# Shaping a minibinder against an Asterias thioesterase-like protein

The target is acyl-coenzyme A thioesterase 13-like from Asterias, possibly a single domain of it.

Target sequence: MAASVAATTQAARQMLKMMMLANRFDSVTNKVNLISASAGQCRCEMTVEAEQTNMMGTLHGGFIATLVDSLTTVAIMTTPVGVPGVSVDLSVSYLKAAKIGEKITMDAEVTKVGKTLAFTTASLINANGDIVAQGKHIKHIAGKRLLLGEESS

Starting binder: SAEEEYYKGKYSDEEMLEILKDLLEGFKILEEFIDKIPPNSEDEKRVKNFARILAMYEEDFGRKMARYYGGNPKVVEQAEEVADTMREFIRNN

A model of the two together, with the target as the first chain:
């Protein structure tokens, strides 16, 4: 069990690195730290930096949506499904602003794996325990392996 | 290409070299952890499947960076080492 959790955590870290390298919204900074992962869940941390904020100096809603997308996809990959899938629905509720310098904990979880769809949630939580944002992500996963040149679209 | 211009505009040769070294180091650490999972367990199967997908992405990335940074032998060598290591993992797992 400990070896499995350590391996899953390291695999999730590598995947997050690859996603951030490919994601043009977040590629200037690599500041999201994968803390732990196990089958169907992952936890990350970050400190809000100016590059991630809107004109009001608070964590940008589009960046939050990108985090929800990426983290829930990593969570799916930690299950026996093993592939990132293709987004069907991504929704985010923005509940509290997060300012530059705030530490955010992010938890992603797979809530259900059906025959063709995976259902996931994510929460962004500040140091006071307040929910900053909540997301839901539904991905199509039926029978496909993600191959080079076959991603998304 | 637009993708080549993106990477070369964003990452200097030295920065890309460090990115490639970090990717390889992290994958080797993953391999070490995988080796400690009980053989033929459901956990080993699950994590190896994840690692195989990662290796496919890292191989593709390495091959692309070897092309995009083709004017710098150090970057090319490191990028090809990443890609070759990933291909070997896929072949063996």
């Amino acid at each position: 069990m400990a070896a499995s959790v350590a391996a899953t955590t390291q695999a999730a870290r590598q995947m997050l690195k690859m996603m951030m390298l490919a994601n043009r919204f977040d590629s200037v900074t690599n500041k999201v730290n994968l803390i732990s992962a196990s089958a169907g869940q992952c936890r990350c941390e970050m400190t809000v930096e100016a590059e991630q904020t809107n004109m009001m100096g608070t964590l940008h809603g589009g960046f939050i949506a990108t985090l929800v997308d990426s983290l829930t996809t990593v969570a799916i990959m930690t299950t026996p499904v093993g592939v990132p899938g293709v987004s069907v629905d991504l929704s985010v509720s923005y509940l509290k602003a997060a300012k530059i310098g705030e530490k955010i904990t992010m938890d992603a979880e797979v809530t259900k794996v059906g025959k063709t769809l995976a259902f996931t949630t994510a929460s962004l939580i500040n140091a006071n325990g307040d929910i900053v944002a909540q997301g839901k992500h539904i991905k199509h996963i039926a029978g496909k392996r993600l191959l080079l040149g076959e991603e998304s679209s | 290409s637009a993708e080549e211009e993106y990477y070369k505009g964003k990452y200097s040769d030295e920065e890309m070299l460090e990115i490639l070294k970090d990717l390889l180091e992290g994958f080797k650490i993953l391999e070490e952890f995988i080796d400690k999972i009980p053989p033929n367990s459901e956990d080993e199967k699950r994590v190896k499947n994840f690692a195989r997908i990662l290796a496919m992405y890292e191989e593709d990335f390495g091959r692309k960076m070897a092309r995009y940074y083709g004017g710098n032998p150090k970057v090319v060598e490191q990028a090809e080492e990443v890609a070759d290591t990933m291909r070997e993992f896929i072949r063996n797992n």

All structures and binding effects described here are computed rather than measured.

## The second helix and the periphery

Binder Glu15 has no stable partner, while Asp22 forms a salt bridge with target Lys17. What does p.Glu15Tyr + p.Asp22Gln do?

Prediction: The modelled interaction gets stronger, and this mutant becomes the parent, the design that is edited next and used for comparison. Tyr15 grazes target Asp26 and Thr29, and Gln22 grazes target Gln14 and Val28. With the salt bridge gone, such faint contacts do not explain the gain.

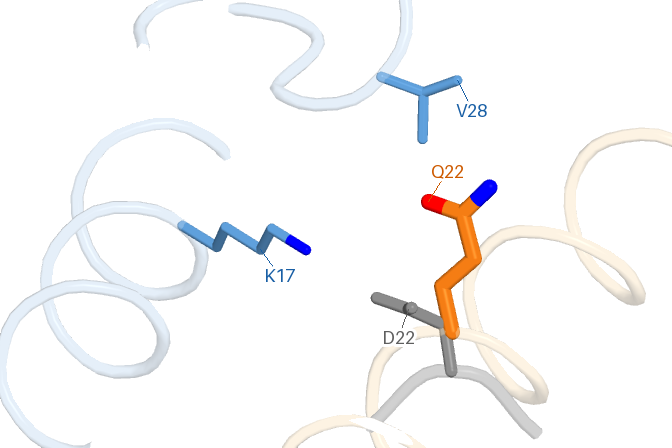
Binder p.Asp22Gln, with the old side chain gray, the new one orange, and target Lys17 and Val28 blue. These views use one predicted model apiece and draw its polar contacts as dashes; the text follows the consensus of the predictions, so the two can differ.

Binder Gly71 lies in a loop with no lasting target contact. Does p.Gly71Asp matter?

Prediction: The modelled interaction is essentially unchanged, and the parent stays. Aspartate finds no partner either, which probably explains why its charge is tolerated.

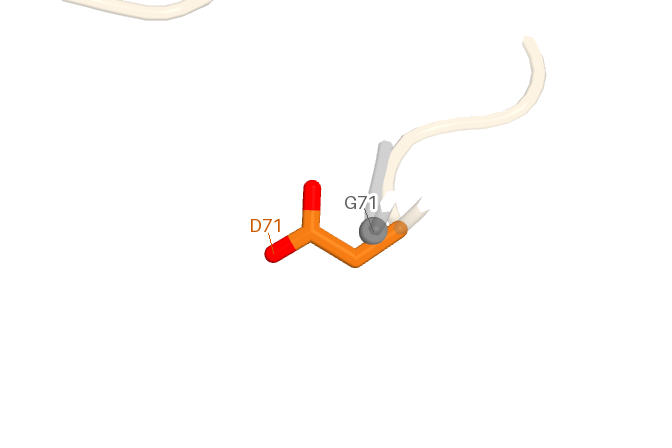
Binder p.Gly71Asp, with no target residue near enough to draw.

Binder Tyr15 brushes target Asp26 and Thr29. Leu23 rests on target Met18 and hydrogen-bonds through its backbone to Gln14, while Leu30 covers target Ala7, Gln10 and Ala11. How does p.Tyr15His + p.Leu23Val + p.Leu30Ile fare?

Prediction: A large predicted loss follows, and the mutant is dropped. It cannot be placed reliably on the target. Valine and isoleucine branch close to the backbone and may fit this helix less well than leucine, but no single edit can be blamed.

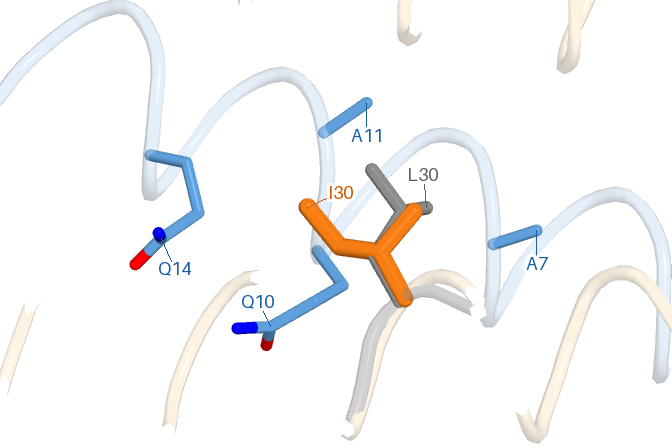
Binder p.Leu30Ile, overlaid on the parent's pose, with target Ala7, Gln10, Ala11 and Gln14.

## The third helix and the target's methionines

Binder Phe50 nestles among target Ala11, Ala12, Met15 and Met77, and binder Met56 meets target Leu148. What follows from p.Phe50Gln + p.Met56Leu?

Prediction: The modelled interaction gets much weaker, so the parent stands. Gln50 hydrogen-bonds to the backbone of target Thr78, Leu56 meets target Leu147, and binder Ile53 loses target Met77 and Val83. A polar amide probably cannot replace a ring in this nonpolar patch, though the edit at 56 may contribute.

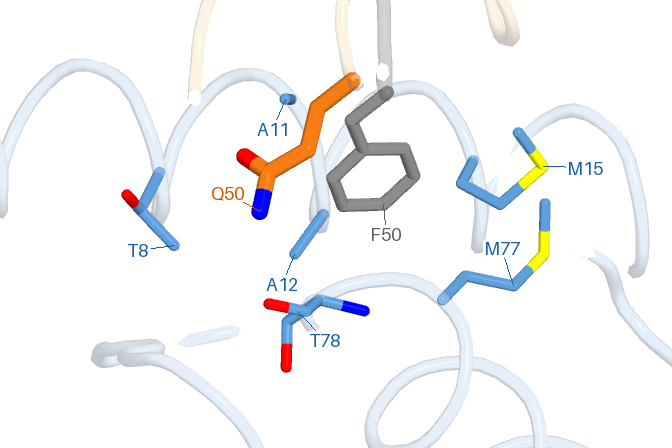
Binder p.Phe50Gln among target Thr8, Ala11, Ala12, Met15, Met77 and Thr78.

Farther along the helix, binder Phe61 lies against target Met18 and Leu21. What happens with p.Phe61Lys?

Prediction: The edit brings a large predicted loss and is discarded. No dependable bound arrangement emerges. Lysine likely removes hydrophobic packing while placing a charge beside side chains that cannot compensate for it.

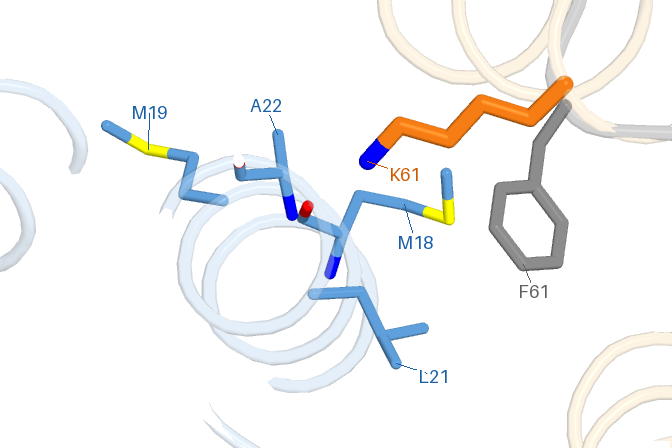
Binder p.Phe61Lys, overlaid on the parent's pose, with target Met18, Met19, Leu21 and Ala22.

Binder Ile53 touches target Met77, Val83 and Leu147. How does this site respond to p.Ile53Trp?

Prediction: A predicted gain makes this mutant the parent. Trp53 lies against target Met77, Val83 and Pro84, and both it and binder Asn49 hydrogen-bond to the backbone of target Gly82. The broad indole ring, with its NH donor, seems to outweigh packing lost by binder Met56 and Tyr57.

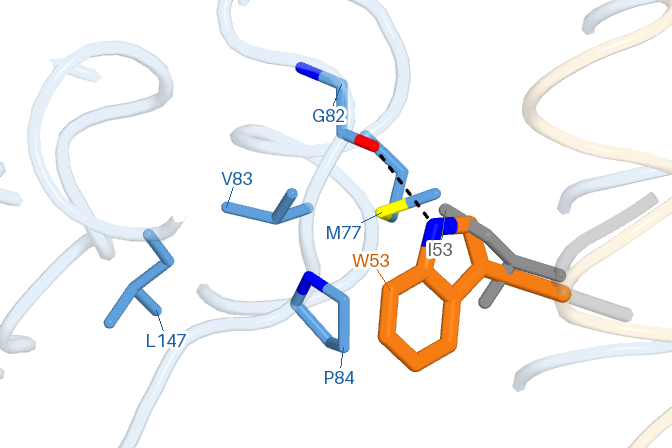
Binder p.Ile53Trp with target Met77, Gly82, Val83, Pro84 and Leu147.

## Along the target's N-terminal helix

Binder Phe33, in the second helix, covers target Ala6, Ala7 and Gln10. What is the effect of p.Phe33Glu?

Prediction: The modelled interaction gets weaker, and the parent is retained. Glu33 keeps the alanines but not Gln10, the bonds to target Gly82 vanish, and binder Trp53 leaves target Val83. A new salt bridge from binder Lys10 to target Asp26 apparently does not make up the difference.

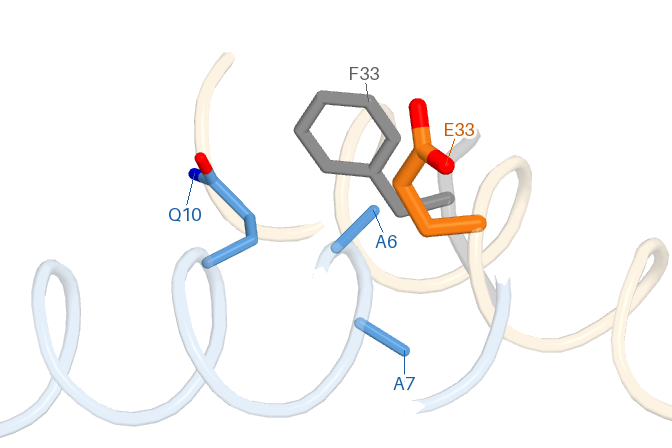
Binder p.Phe33Glu beside target Ala6, Ala7 and Gln10.

Binder Tyr6 leans on target Arg24 and hydrogen-bonds to its backbone. Phe33 sits as before, and binder Leu54 contacts target Ala11, Gln14 and Met15. Where does p.Tyr6Ala + p.Phe33Ile + p.Leu54Phe lead?

Prediction: The predicted loss is large, and none of these edits is kept. The binder docks differently: Ala6 has no stable contact, Ile33 sits on target Gln10, Ala11 and Gln14, and Phe54 on target Met18. Extra bulk at 54 might force the shift, but the effects cannot be separated.

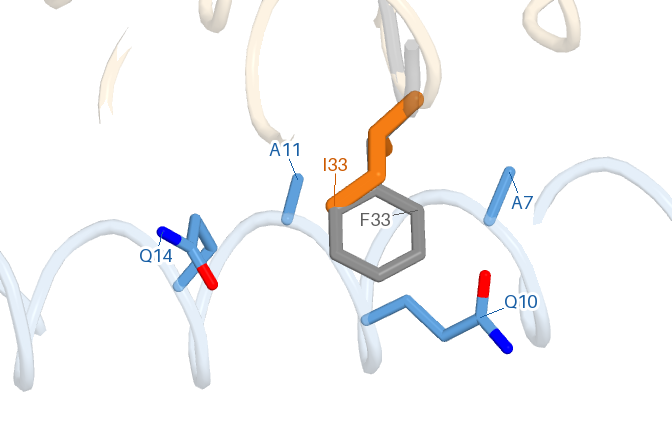
Binder p.Phe33Ile, with the parent overlaid on the new pose, near target Ala7, Gln10, Ala11 and Gln14.

Unlike Phe33, binder Glu42 in the third helix has no regular target partner. What comes of p.Phe33Glu + p.Glu42Pro?

Prediction: This mutant shows a predicted loss and is set aside. Pro42 stays out of contact, Glu33 holds only target Ala6 and Ala7, and the bonds to target Gly82 disappear. The resemblance to p.Phe33Glu alone suggests that proline changes little.

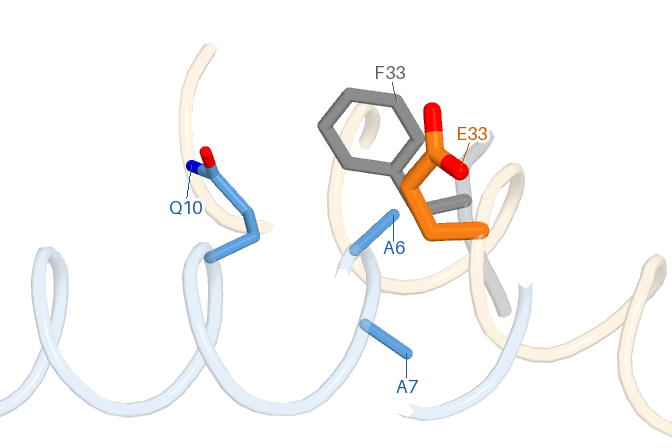
Binder p.Phe33Glu facing target Ala6, Ala7 and Gln10.

In the current parent, Tyr15 rests on target Val28 and Thr29, Phe33 covers its usual patch, and Tyr69 has no lasting contact. What about p.Tyr15Glu + p.Phe33Glu + p.Tyr69Phe?

Prediction: The modelled interaction gets far weaker, leaving the parent in place. Glu33 behaves as before, and neither Glu15 nor Phe69 engages the target. Losing Tyr15's packing may deepen the loss, although the edit at 69 cannot be excluded.

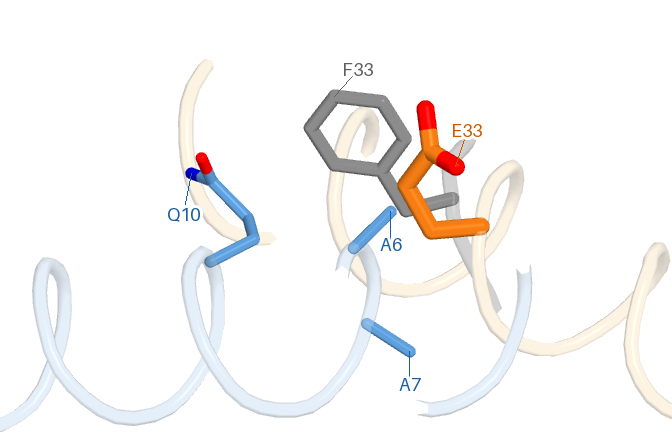
Target Ala6, Ala7 and Gln10 around binder p.Phe33Glu.

From a binder loop, Ile37 reaches target Ala3 and Ser4. How does p.Ile37Glu turn out?

Prediction: It gives a large predicted loss and is not carried forward. Glu37 makes no persistent contact, and the bonds to target Gly82 are absent. Isoleucine plausibly holds down this end of the interface, whereas glutamate prefers water.

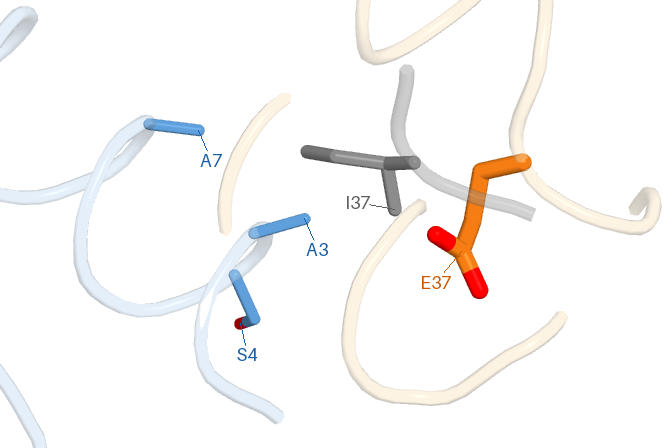
Binder p.Ile37Glu near target Ala3, Ser4 and Ala7.

Binder Leu54 fits against target Ala11, Gln14 and Met15. What does p.Leu54Arg bring?

Prediction: The modelled interaction becomes much weaker, and leucine stays. The mutant has no trustworthy placement on the target. A long, charged side chain probably suits neither the space nor the largely nonpolar surroundings.

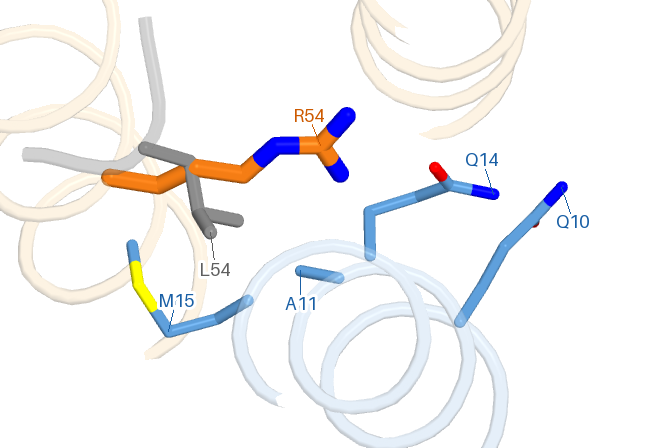
Binder p.Leu54Arg with target Gln10, Ala11, Gln14 and Met15.

Binder Gly9 has no stable partner, Gln22 only skims target Gln14, Lys17 and Val28, and Phe33 covers target Ala6, Ala7 and Gln10. What results from p.Gly9Ser + p.Gln22Asp + p.Phe33Glu?

Prediction: The modelled interaction gets stronger, and all three edits enter the parent. Asp22 restores the salt bridge to target Lys17, and binder Glu3 forms another with target Arg24. Ser9 remains unengaged, and Glu33 keeps the alanines. The salt bridges may drive the gain, though no edit is isolated. The bonds to target Gly82 vanish here too, so they appear dispensable.

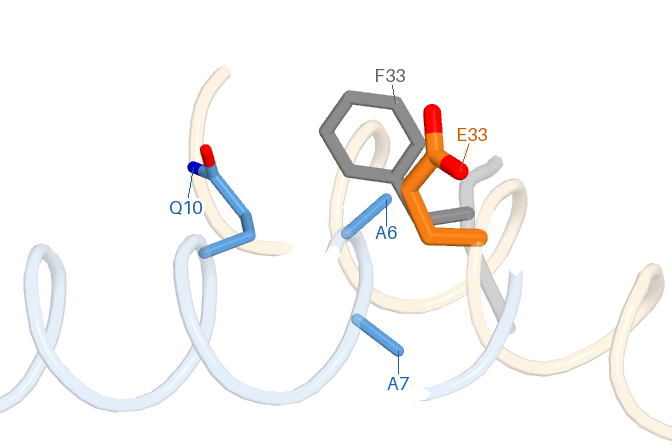
Binder p.Phe33Glu alongside target Ala6, Ala7 and Gln10.

## The centre and rim of the interface

Binder Phe27 grazes target Gln14, Tyr57 rests on target Met18, and Glu58 touches both, hydrogen-bonding to Gln14. How does p.Phe27Thr + p.Tyr57Val + p.Glu58Tyr compare?

Prediction: Predicted binding holds about level, so the parent remains. Thr27 and Val57 keep their predecessors' contacts, as does Tyr58, which adds a bond to the backbone of target Gln14. Binder Leu23 loses target Met18, so small gains and losses may cancel.

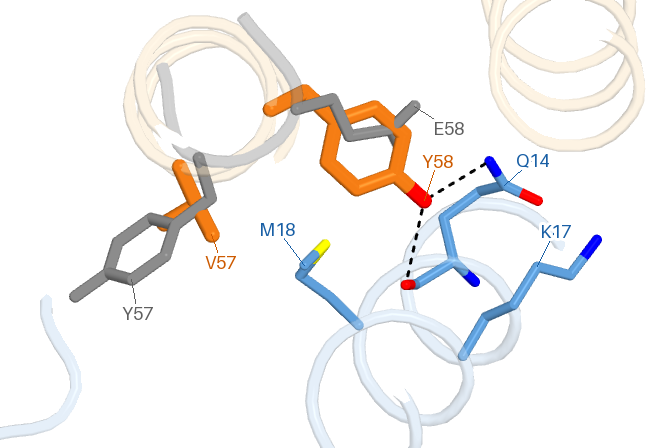
Binder p.Tyr57Val + p.Glu58Tyr with target Gln14, Lys17 and Met18.

Binder Ile34 just reaches target Ala7, while Phe50 contacts target Ala11, Ala12, Met15, Met77 and Thr78. What does p.Ile34Tyr + p.Phe50Val do?

Prediction: There is a predicted loss, and the parent is kept. Tyr34 still only brushes target Ala7, while Val50 retains the target's alanines and Thr78 but misses the methionines. Valine's shorter reach is the likelier cause: as with glutamine at 50, the ring's packing is not replaced.

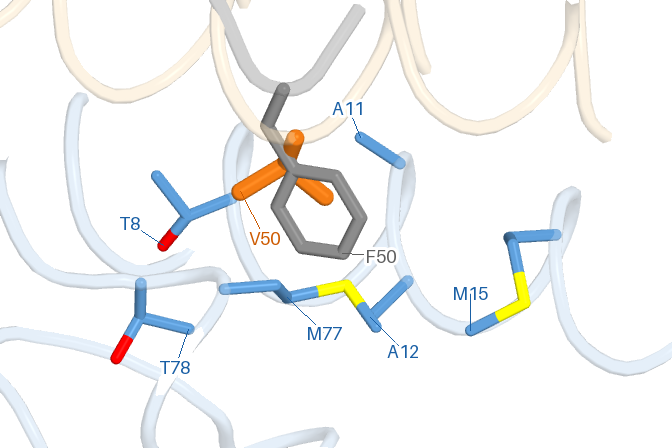
Binder p.Phe50Val among target Thr8, Ala11, Ala12, Met15, Met77 and Thr78.

Binder Tyr6 now lies against target Asn23, and Phe27 lightly touches target Gln14. What follows from p.Tyr6Thr + p.Phe27Thr?

Prediction: The modelled interaction is about the same, and the edits are not adopted. Thr6 scarcely reaches target Asn23, but Thr27 hydrogen-bonds to target Gln14. Binder Tyr7 and Lys10 gain bonds to the target's Ala22 backbone and Asn23, respectively, perhaps offsetting the reduced packing.

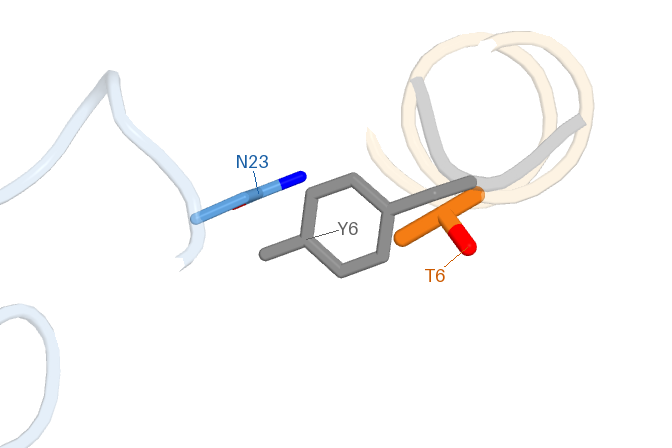
Binder p.Tyr6Thr beside target Asn23.

## The whole interface

The best design carries p.Gly9Ser + p.Glu15Tyr + p.Phe33Glu + p.Ile53Trp. Its interface is modelled with confidence, and its predicted gain over the start is large.

Final binder: SAEEEYYKSKYSDEYMLEILKDLLEGFKILEEEIDKIPPNSEDEKRVKNFARWLAMYEEDFGRKMARYYGGNPKVVEQAEEVADTMREFIRNN

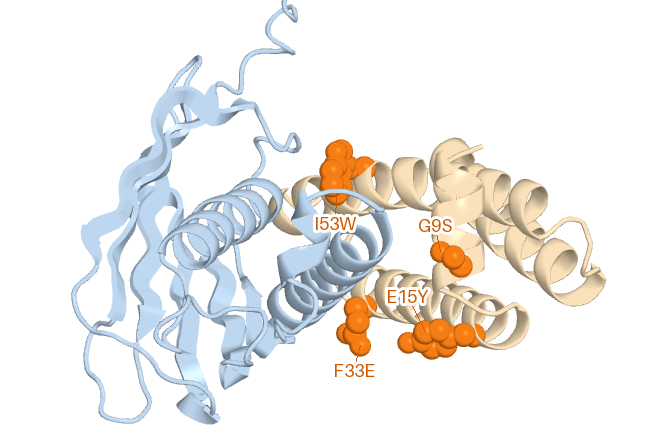
The final complex, with the target pale blue, the binder pale orange, and side chains that differ from the start as orange spheres.

The predictions favor a hydrophobic binder face along the target's N-terminal helix and the neighboring Met77 region. They prefer large aromatic side chains at binder positions 50 and 53, reaching target Met15 and Met77, with Leu54 over target Ala11 and Met15. Binder Phe61 covers target Met18 and Leu21, and Ile37 holds the start of the target helix. Binder Leu23 and Leu30 also look worth keeping, though they are only tested together with another edit.

Around this core, the favored design pairs binder Asp22 and Glu3 with target Lys17 and Arg24. Binder Asp43, Arg46 and Glu58 hydrogen-bond to target Ser4, Thr8 and Gln14, respectively. Binder positions 27, 57, 58 and 71 tolerate the replacements tried, while Glu33 gives a predicted loss alone and appears in a gain only alongside Ser9 and Asp22.

The predictions argue against charge at binder positions 37, 54 and 61, and against smaller or polar side chains at 50.